# Fitting a minibinder to an MmcQ/YjbR family protein

The starting design is a 94-residue minibinder that rests two helices against a largely helical patch of its target, an MmcQ/YjbR family DNA-binding protein from Caulobacteraceae.

Target: MPVSPADARRLAAALPDVVDASSDRALNFQIDGKGFAWSWNERVHPKKPRVPRLDILAVRCPKDEKGPLQFANPEAFVQDPHYADYGAVVVRLDAIDEADLAELLAQGRESLLAAKRRPGGARTRRSPATR

Starting design: DEKEFEKKYEKIKKIFKALYRIYRRYRRRRRRHHHHHHRRRRRRIIRMFERIIKKLEELREELKGHHHHHHHLEEIYKQARRLINQAKRLIRGL

Backbone model:
């Protein structure tokens, strides 16, 4: 079953302690003030800034889990070179079913929480959305 | 051709290795927590292994009729079977 942006917001809100910081132009799901899922920014014009998409969502994911996840459902994911070495996957809401998105969001939330527990912090690249 | 079969197998094998690391991490976490909140993650890992099994079975089917006359293709045919069996064993352990 395809997922709408509203469905994504409902699924994120069902997770413990998640804050829906979305606007009318971009989804933004946070835990402890930090985003674990956000609207993917598309490069529409080579010489202009990327533009957010409500129907395509970036979700935090450990780098070593991206390959198997995308392999299991290849039509649901966007391969963006901007994200190649970043701990997130880019998923099309209209190509993933609700149960799979719920799990992806739950895992994204856990991925962010696991990263915050590391003292001294792993060196984290800036989110591709801000570059 | 022979090169194309090898590329397919190596791609699947690379994904299998990554999935095996995920499996080991999941098993370690499960032992620590002793609860049921991991059911969705377990199910996702199973689906990933099942997809790998399906792709390996497809590769073996494509190799039928070719591998008997090519030592390298026969090797891939046998290795794909061993990976299928390993994936099934890992699923049973979940």
């Amino acid at each position: 079953m395809p997922v709408s942006p509203a469905d994504a917001r409902r699924l994120a809100a069902a997770l413990p302690d998640v804050v829906d910081a979305s606007s009318d132009r971009a989804l933004n799901f946070q835990i402890d003030g930090k985003g674990f899922a956000w609207s993917w920014n598309e490069r529409v014009h080579p010489k202009k800034p990327r533009v957010p998409r409500l129907d395509i969502l970036a979700v935090r994911c450990p780098k070593d889990e991206k390959g198997p996840l995308q392999f299991a459902n290849p039509e649901a994911f966007v391969q963006d070179p901007h994200y190649a070495d970043y701990g997130a996957v880019v998923v099309r809401l209209d190509a993933i079913d609700e149960a799979d998105l719920a799990e992806l969001l739950a895992q994204g939330r856990e991925s962010l929480l696991a990263a915050k527990r590391r003292p001294g912090g792993a060196r984290t690249r800036r989110s591709p959305a801000t570059r | 051709d022979e090169k194309e079969f090898e590329k397919k197998y190596e791609k699947i094998k690379k994904i299998f290795k990554a999935l095996y690391r995920i499996y080991r991490r999941y098993r370690r976490r499960r032992r620590r927590h002793h609860h049921h909140h991991h059911r969705r993650r377990r199910r996702r890992i199973i689906r990933m292994f099942e997809r790998i099994i399906k792709k390996l079975e497809e590769l073996r089917e494509e190799l039928k009729g070719h591998h008997h006359h090519h030592h390298h293709l026969e090797e891939i045919y046998k290795q794909a079977r061993r990976l299928i069996n390993q994936a099934k064993r890992l699923i049973r352990g979940l």

All structures and outcomes here are computational predictions, unconfirmed by experiment.

The target offers a nonpolar patch made of G67, P68, L69, F71 and A72. The binder covers it with I12, I15, A18, L19 and I22 from helix 1, and M48, R51, I52 and K55 from helix 2. Around it, binder arginines pair with the target's acidic D64, E65, D100 and E110. Each candidate is made from, and compared with, the best design so far, called the incumbent.

## Candidate 1

Does the R47Y/R51M variant hold the target more tightly?

Prediction: Seemingly not; its grip loosens greatly.

In the incumbent, R47 forms a salt bridge with target D100, while R51 lies against target F71 and A72. The variant gives up both positive charges and cannot be placed reliably. Losing the bridge is a plausible cause, though either replacement could contribute.

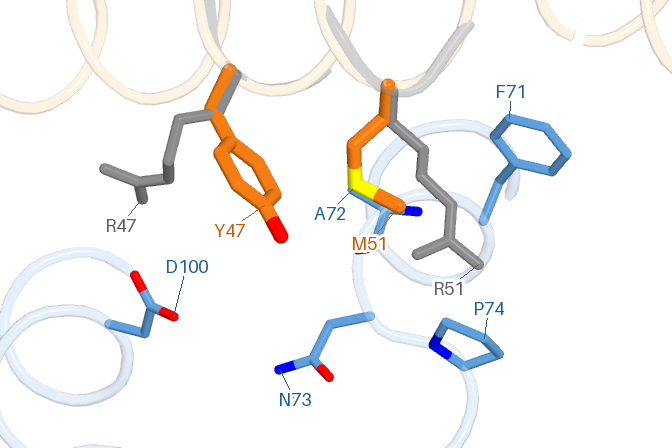
R47Y/R51M overlaid on the incumbent's pose near target F71, A72 and D100, with old side chains gray, new ones orange and target residues blue. Dashes in these pictures mark polar contacts in a single prediction; some don't hold up in repeat predictions, and the text doesn't count them.

## Candidate 2

What is the expected binding outcome of I15A/I52R?

Prediction: Probably much diminished binding.

Binder I15 covers target G67, P68 and F71, and I52 meets F71 from the other helix. No dependable arrangement emerges for the variant. Alanine probably leaves a gap, while arginine brings charge to a nonpolar surface.

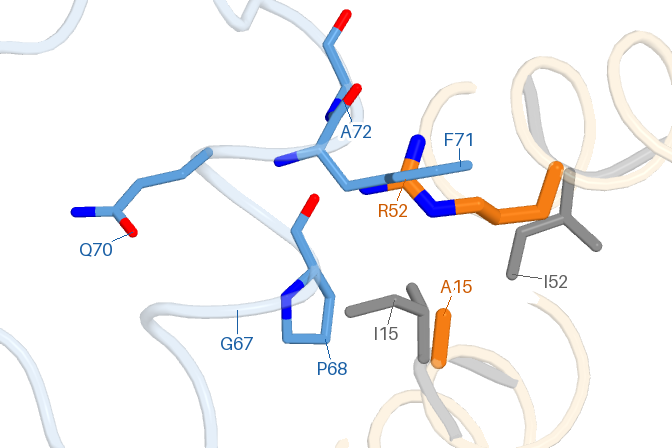
I15A/I52R overlaid on the incumbent's pose, beside target G67, P68 and F71.

## Candidate 3

Does binding rise after R40E/K55R?

Prediction: No, it stays roughly flat, and the incumbent remains.

Binder position 40 still touches target E103 despite its reversed charge, and R55 keeps the contact with target F71. New salt bridges, from binder R21 to target D64 and binder R41 to target E103, may offset any repulsion.

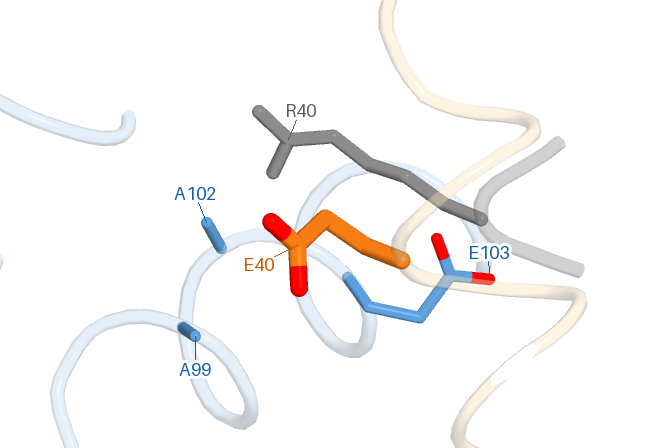
R40E beside target A99, A102 and E103.

## Candidate 4

What is the effect of R41Y/K55I on binding?

Prediction: Negative.

Binder R41 pairs with target E110, and K55 leans on target F71. Both replacements remove positive charge facing an acidic target, which may explain the decline, but the variant's position is too uncertain to reveal new contacts.

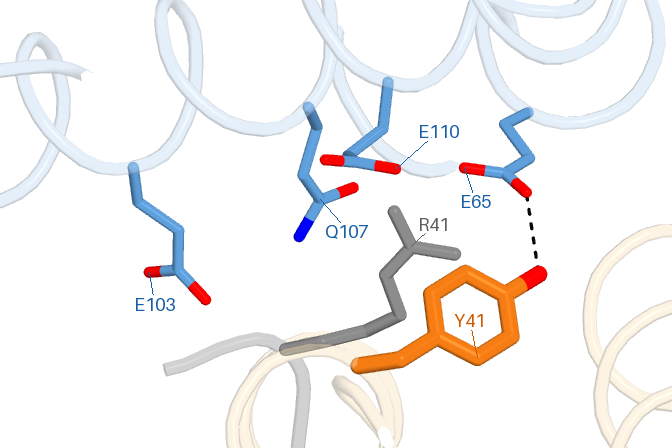
R41Y among target E65, E103, Q107 and E110.

## Candidate 5

What is the binding consequence of R47Q/I52K, in brief?

Prediction: Sharply reduced binding.

Glutamine cannot reproduce R47's salt bridge to target D100, and lysine puts a charge where I52 meets target F71. Either could be costly, and the variant finds no convincing fit.

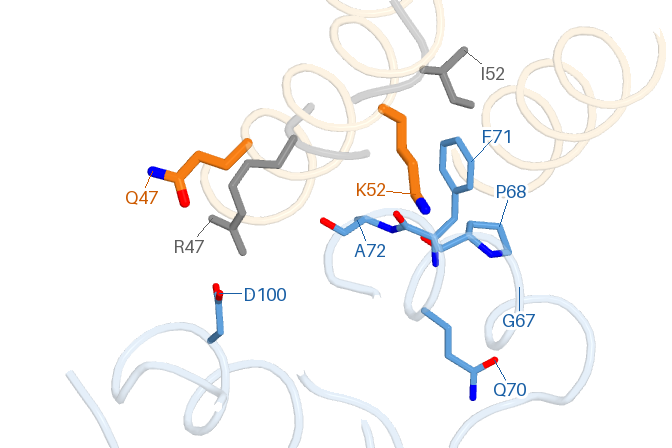
R47Q/I52K overlaid on the incumbent's pose, near target F71 and D100.

## Candidate 6

Does I15F/R44Y make the binder stickier?

Prediction: No, about equally sticky, so neither replacement is kept.

Binder F15 covers the same target residues as isoleucine, suggesting room for a larger nonpolar group. Y44 gives up arginine's salt bridge to target E65 and hydrogen bond to Q107, but reaches L69. Target F71 gains binder K11 as a neighbour and loses I52. These exchanges may roughly cancel.

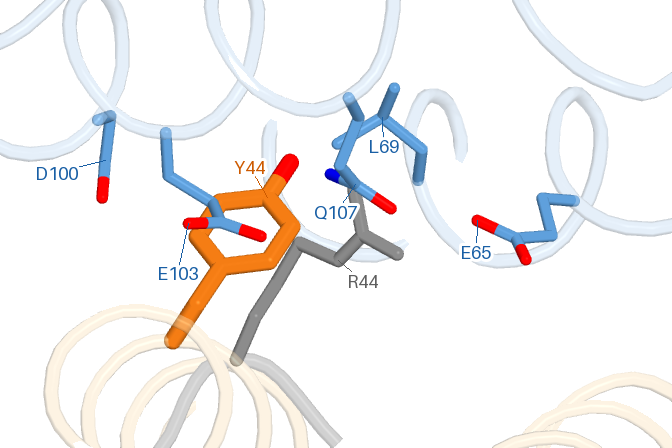
R44Y among target E65, L69, E103 and Q107.

## Candidate 7

Does the I15A/R41K variant hold the target more tightly?

Prediction: Seemingly not; its grip is far looser.

The variant has no trustworthy placement. Lysine preserves the charge that R41 offers target E110, so suspicion falls more on alanine, which removes most of the side chain covering target G67, P68 and F71.

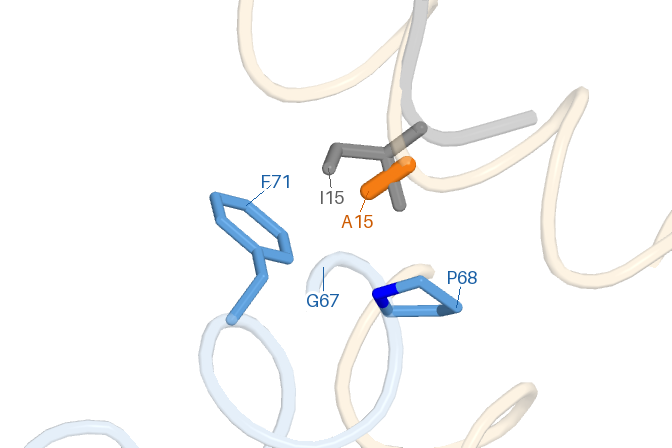
I15A facing target G67, P68 and F71.

## Candidate 8

What is the expected binding outcome of I22R/I52V?

Prediction: Probably severely diminished binding.

Binder I22 sits against target E65 and P68, where arginine might suit the acid but not the proline ring. Valine shortens the side chain that reaches target F71. Without a settled arrangement, the contacts cannot say which matters more.

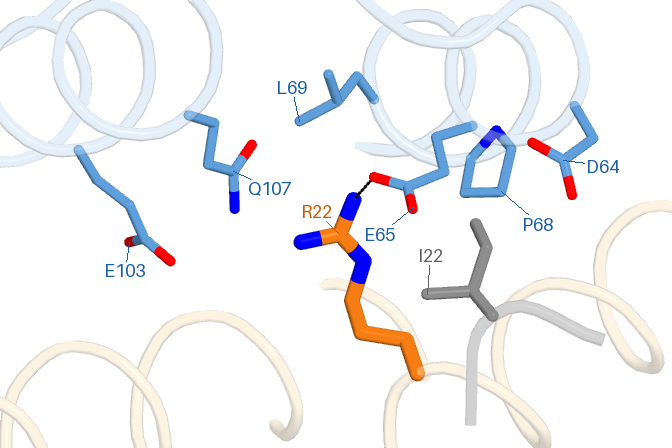
I22R near target D64, E65 and P68.

## Candidate 9

Does binding rise after I12M/R25Y?

Prediction: No, it falls.

In the incumbent, I12 touches target F71 and R25 bridges to target D64 and E65. Neither new side chain keeps a consistent contact. Uncharged tyrosine is probably a poor partner for those adjacent acids.

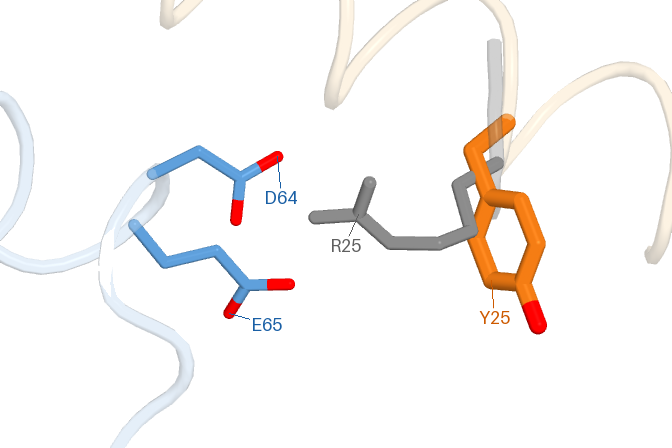
R25Y beside target D64 and E65.

## Candidate 10

What is the effect of R41E/M48K on binding?

Prediction: Strongly negative.

Glutamate puts a like charge where binder R41 pairs with target E110. Lysine introduces a charge where M48 nestles against target P68 and L69. Repulsion and charge burial are both plausible, although the variant cannot be positioned with confidence.

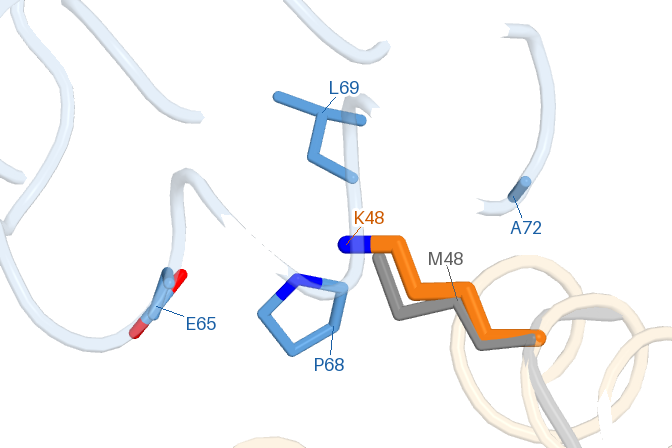
M48K overlaid on the incumbent's pose, near target P68, L69 and A72.

## Candidate 11

What is the binding consequence of R44I/R51K, in brief?

Prediction: Greatly enhanced binding, making this the new incumbent.

Binder I44 still touches target E103 but drops arginine's links to E65 and Q107. K51 stays on target F71 and A72. Meanwhile, binder R41 settles against target E103 and Q107, and binder R43 bridges to target D100. A compact nonpolar residue at 44 may free neighbouring arginines to engage, though K51 could share the credit.

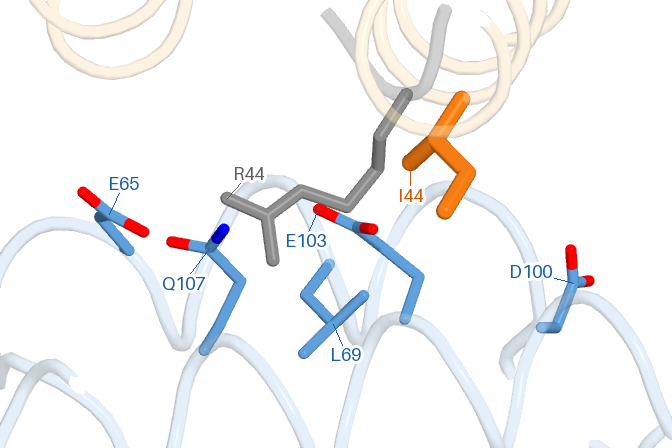
R44I among target E65, L69, E103 and Q107.

## Candidate 12

Does R40I/R47H make the binder stickier?

Prediction: No, far less sticky.

The binder shifts, and position 40 moves from target E103 to A106. H47 offers target D100 a hydrogen bond in place of a salt bridge. The newly gained contacts of binder R41 and R43 also disappear, suggesting that one or both replaced arginines help align helix 2.

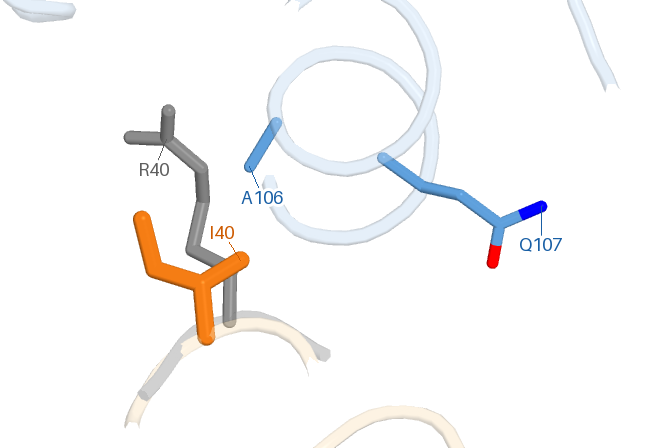
R40I near target A106 and Q107, with the incumbent overlaid on the new pose.

## Candidate 13

Does the R47Y/K51Q variant hold the target more tightly?

Prediction: Seemingly not; its grip weakens drastically.

Tyrosine removes the charge paired with target D100, glutamine replaces the lysine on target F71 and A72, and no reliable fit results. Every candidate lacking R47 fares far worse, which implicates its salt bridge, although R47 is never replaced alone.

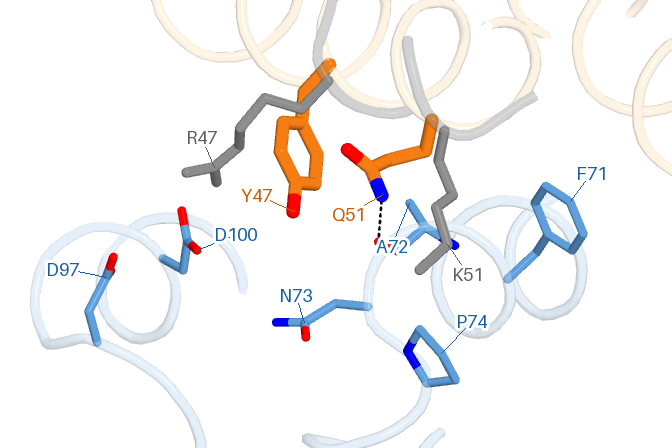
R47Y/K51Q near target F71, A72, D97 and D100.

## Candidate 14

What is the expected binding outcome of I44L/K51V?

Prediction: Probably improved binding, and both replacements are carried forward.

Binder L44 contacts the target's nonpolar L69, whereas isoleucine meets E103. V51 covers target F71 and A72 without carrying a charge. Binder K11 also reaches F71, and R41 gains a salt bridge to E103. Better matching of nonpolar surfaces is a likely explanation for the pair's gain.

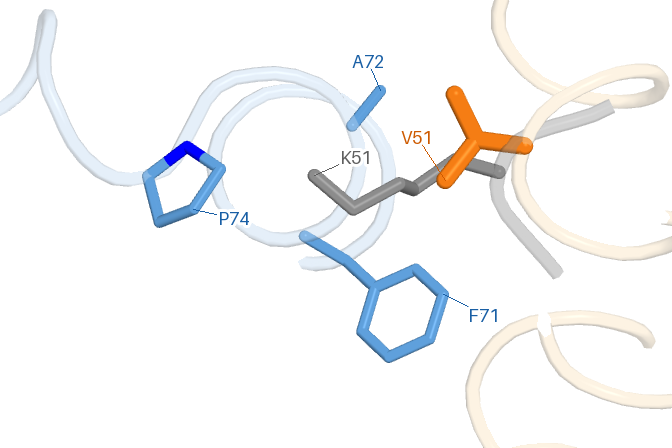
K51V facing target F71, A72 and P74.

## Candidate 15

Does binding rise after I22M/R41Y?

Prediction: No, it falls.

Binder M22 preserves the contacts with target E65 and P68. The incumbent's R41 now bridges to both E65 and E103 on the target, whereas tyrosine only hydrogen-bonds to E65 and touches Q107. The lost charge seems the likelier cause, despite a new bridge from binder R47 to target D97.

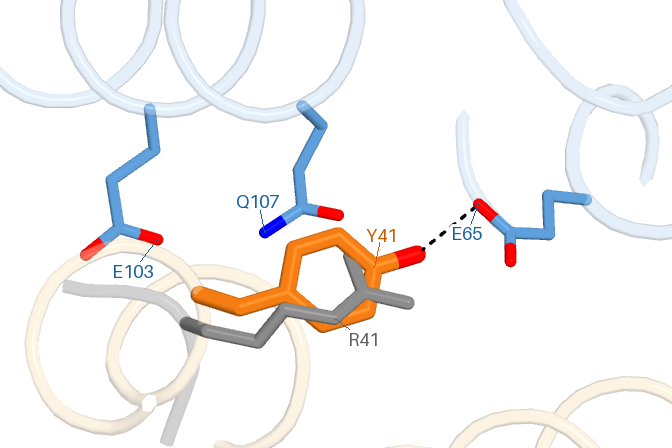
R41Y beside target E65, E103 and Q107.

## Candidate 16

What is the effect of A18D/R41K on binding?

Prediction: Neutral, so the incumbent stands.

Binder D18 still touches target P68. K41 keeps the salt bridges to target E65 and E103 and the hydrogen bond to Q107. Lysine therefore seems adequate here, which points further toward I15A as the problem in candidate 7.

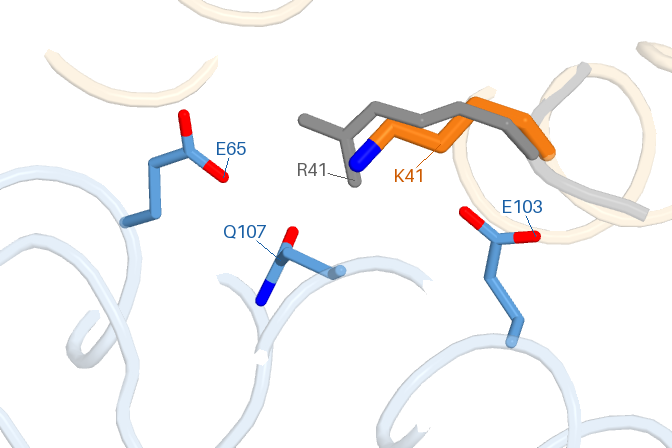
R41K beside target E65, E103 and Q107.

## The final design

The best design is candidate 14, which differs from the start by R44L/R51V. It is predicted to bind far better than the starting design, with a confidently modelled interface.

Final sequence: DEKEFEKKYEKIKKIFKALYRIYRRYRRRRRRHHHHHHRRRRRLIIRMFEVIIKKLEELREELKGHHHHHHHLEEIYKQARRLINQAKRLIRGL

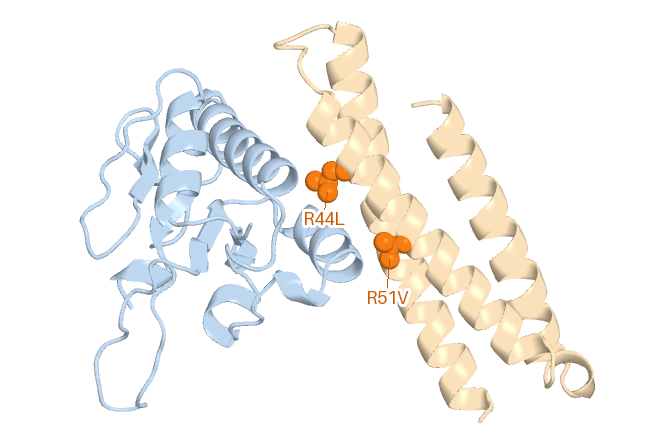
The final complex, with the target pale blue, the binder pale orange and the R44L/R51V side chains as orange spheres.

## What does this target want from a binder?

The predictions favor nonpolar cover for target P68, L69, F71 and A72. That means a bulky hydrophobic residue at binder position 15, supported by L19, I22, M48 and I52, with leucine at 44 and valine at 51 as the best pairing tried.

Around that core, they favor positive side chains facing the target's acids: binder R25 for D64 and E65, arginine or lysine at 41 for E65 and E103, and R47 for D100. Not every salt bridge needs keeping, as position 44 shows.

They disfavor alanine at 15, positive charge at 22, 48 or 52, and loss of positive charge at 25, 41 or 47. Because all replacements come in pairs, each preference at a single position remains an inference.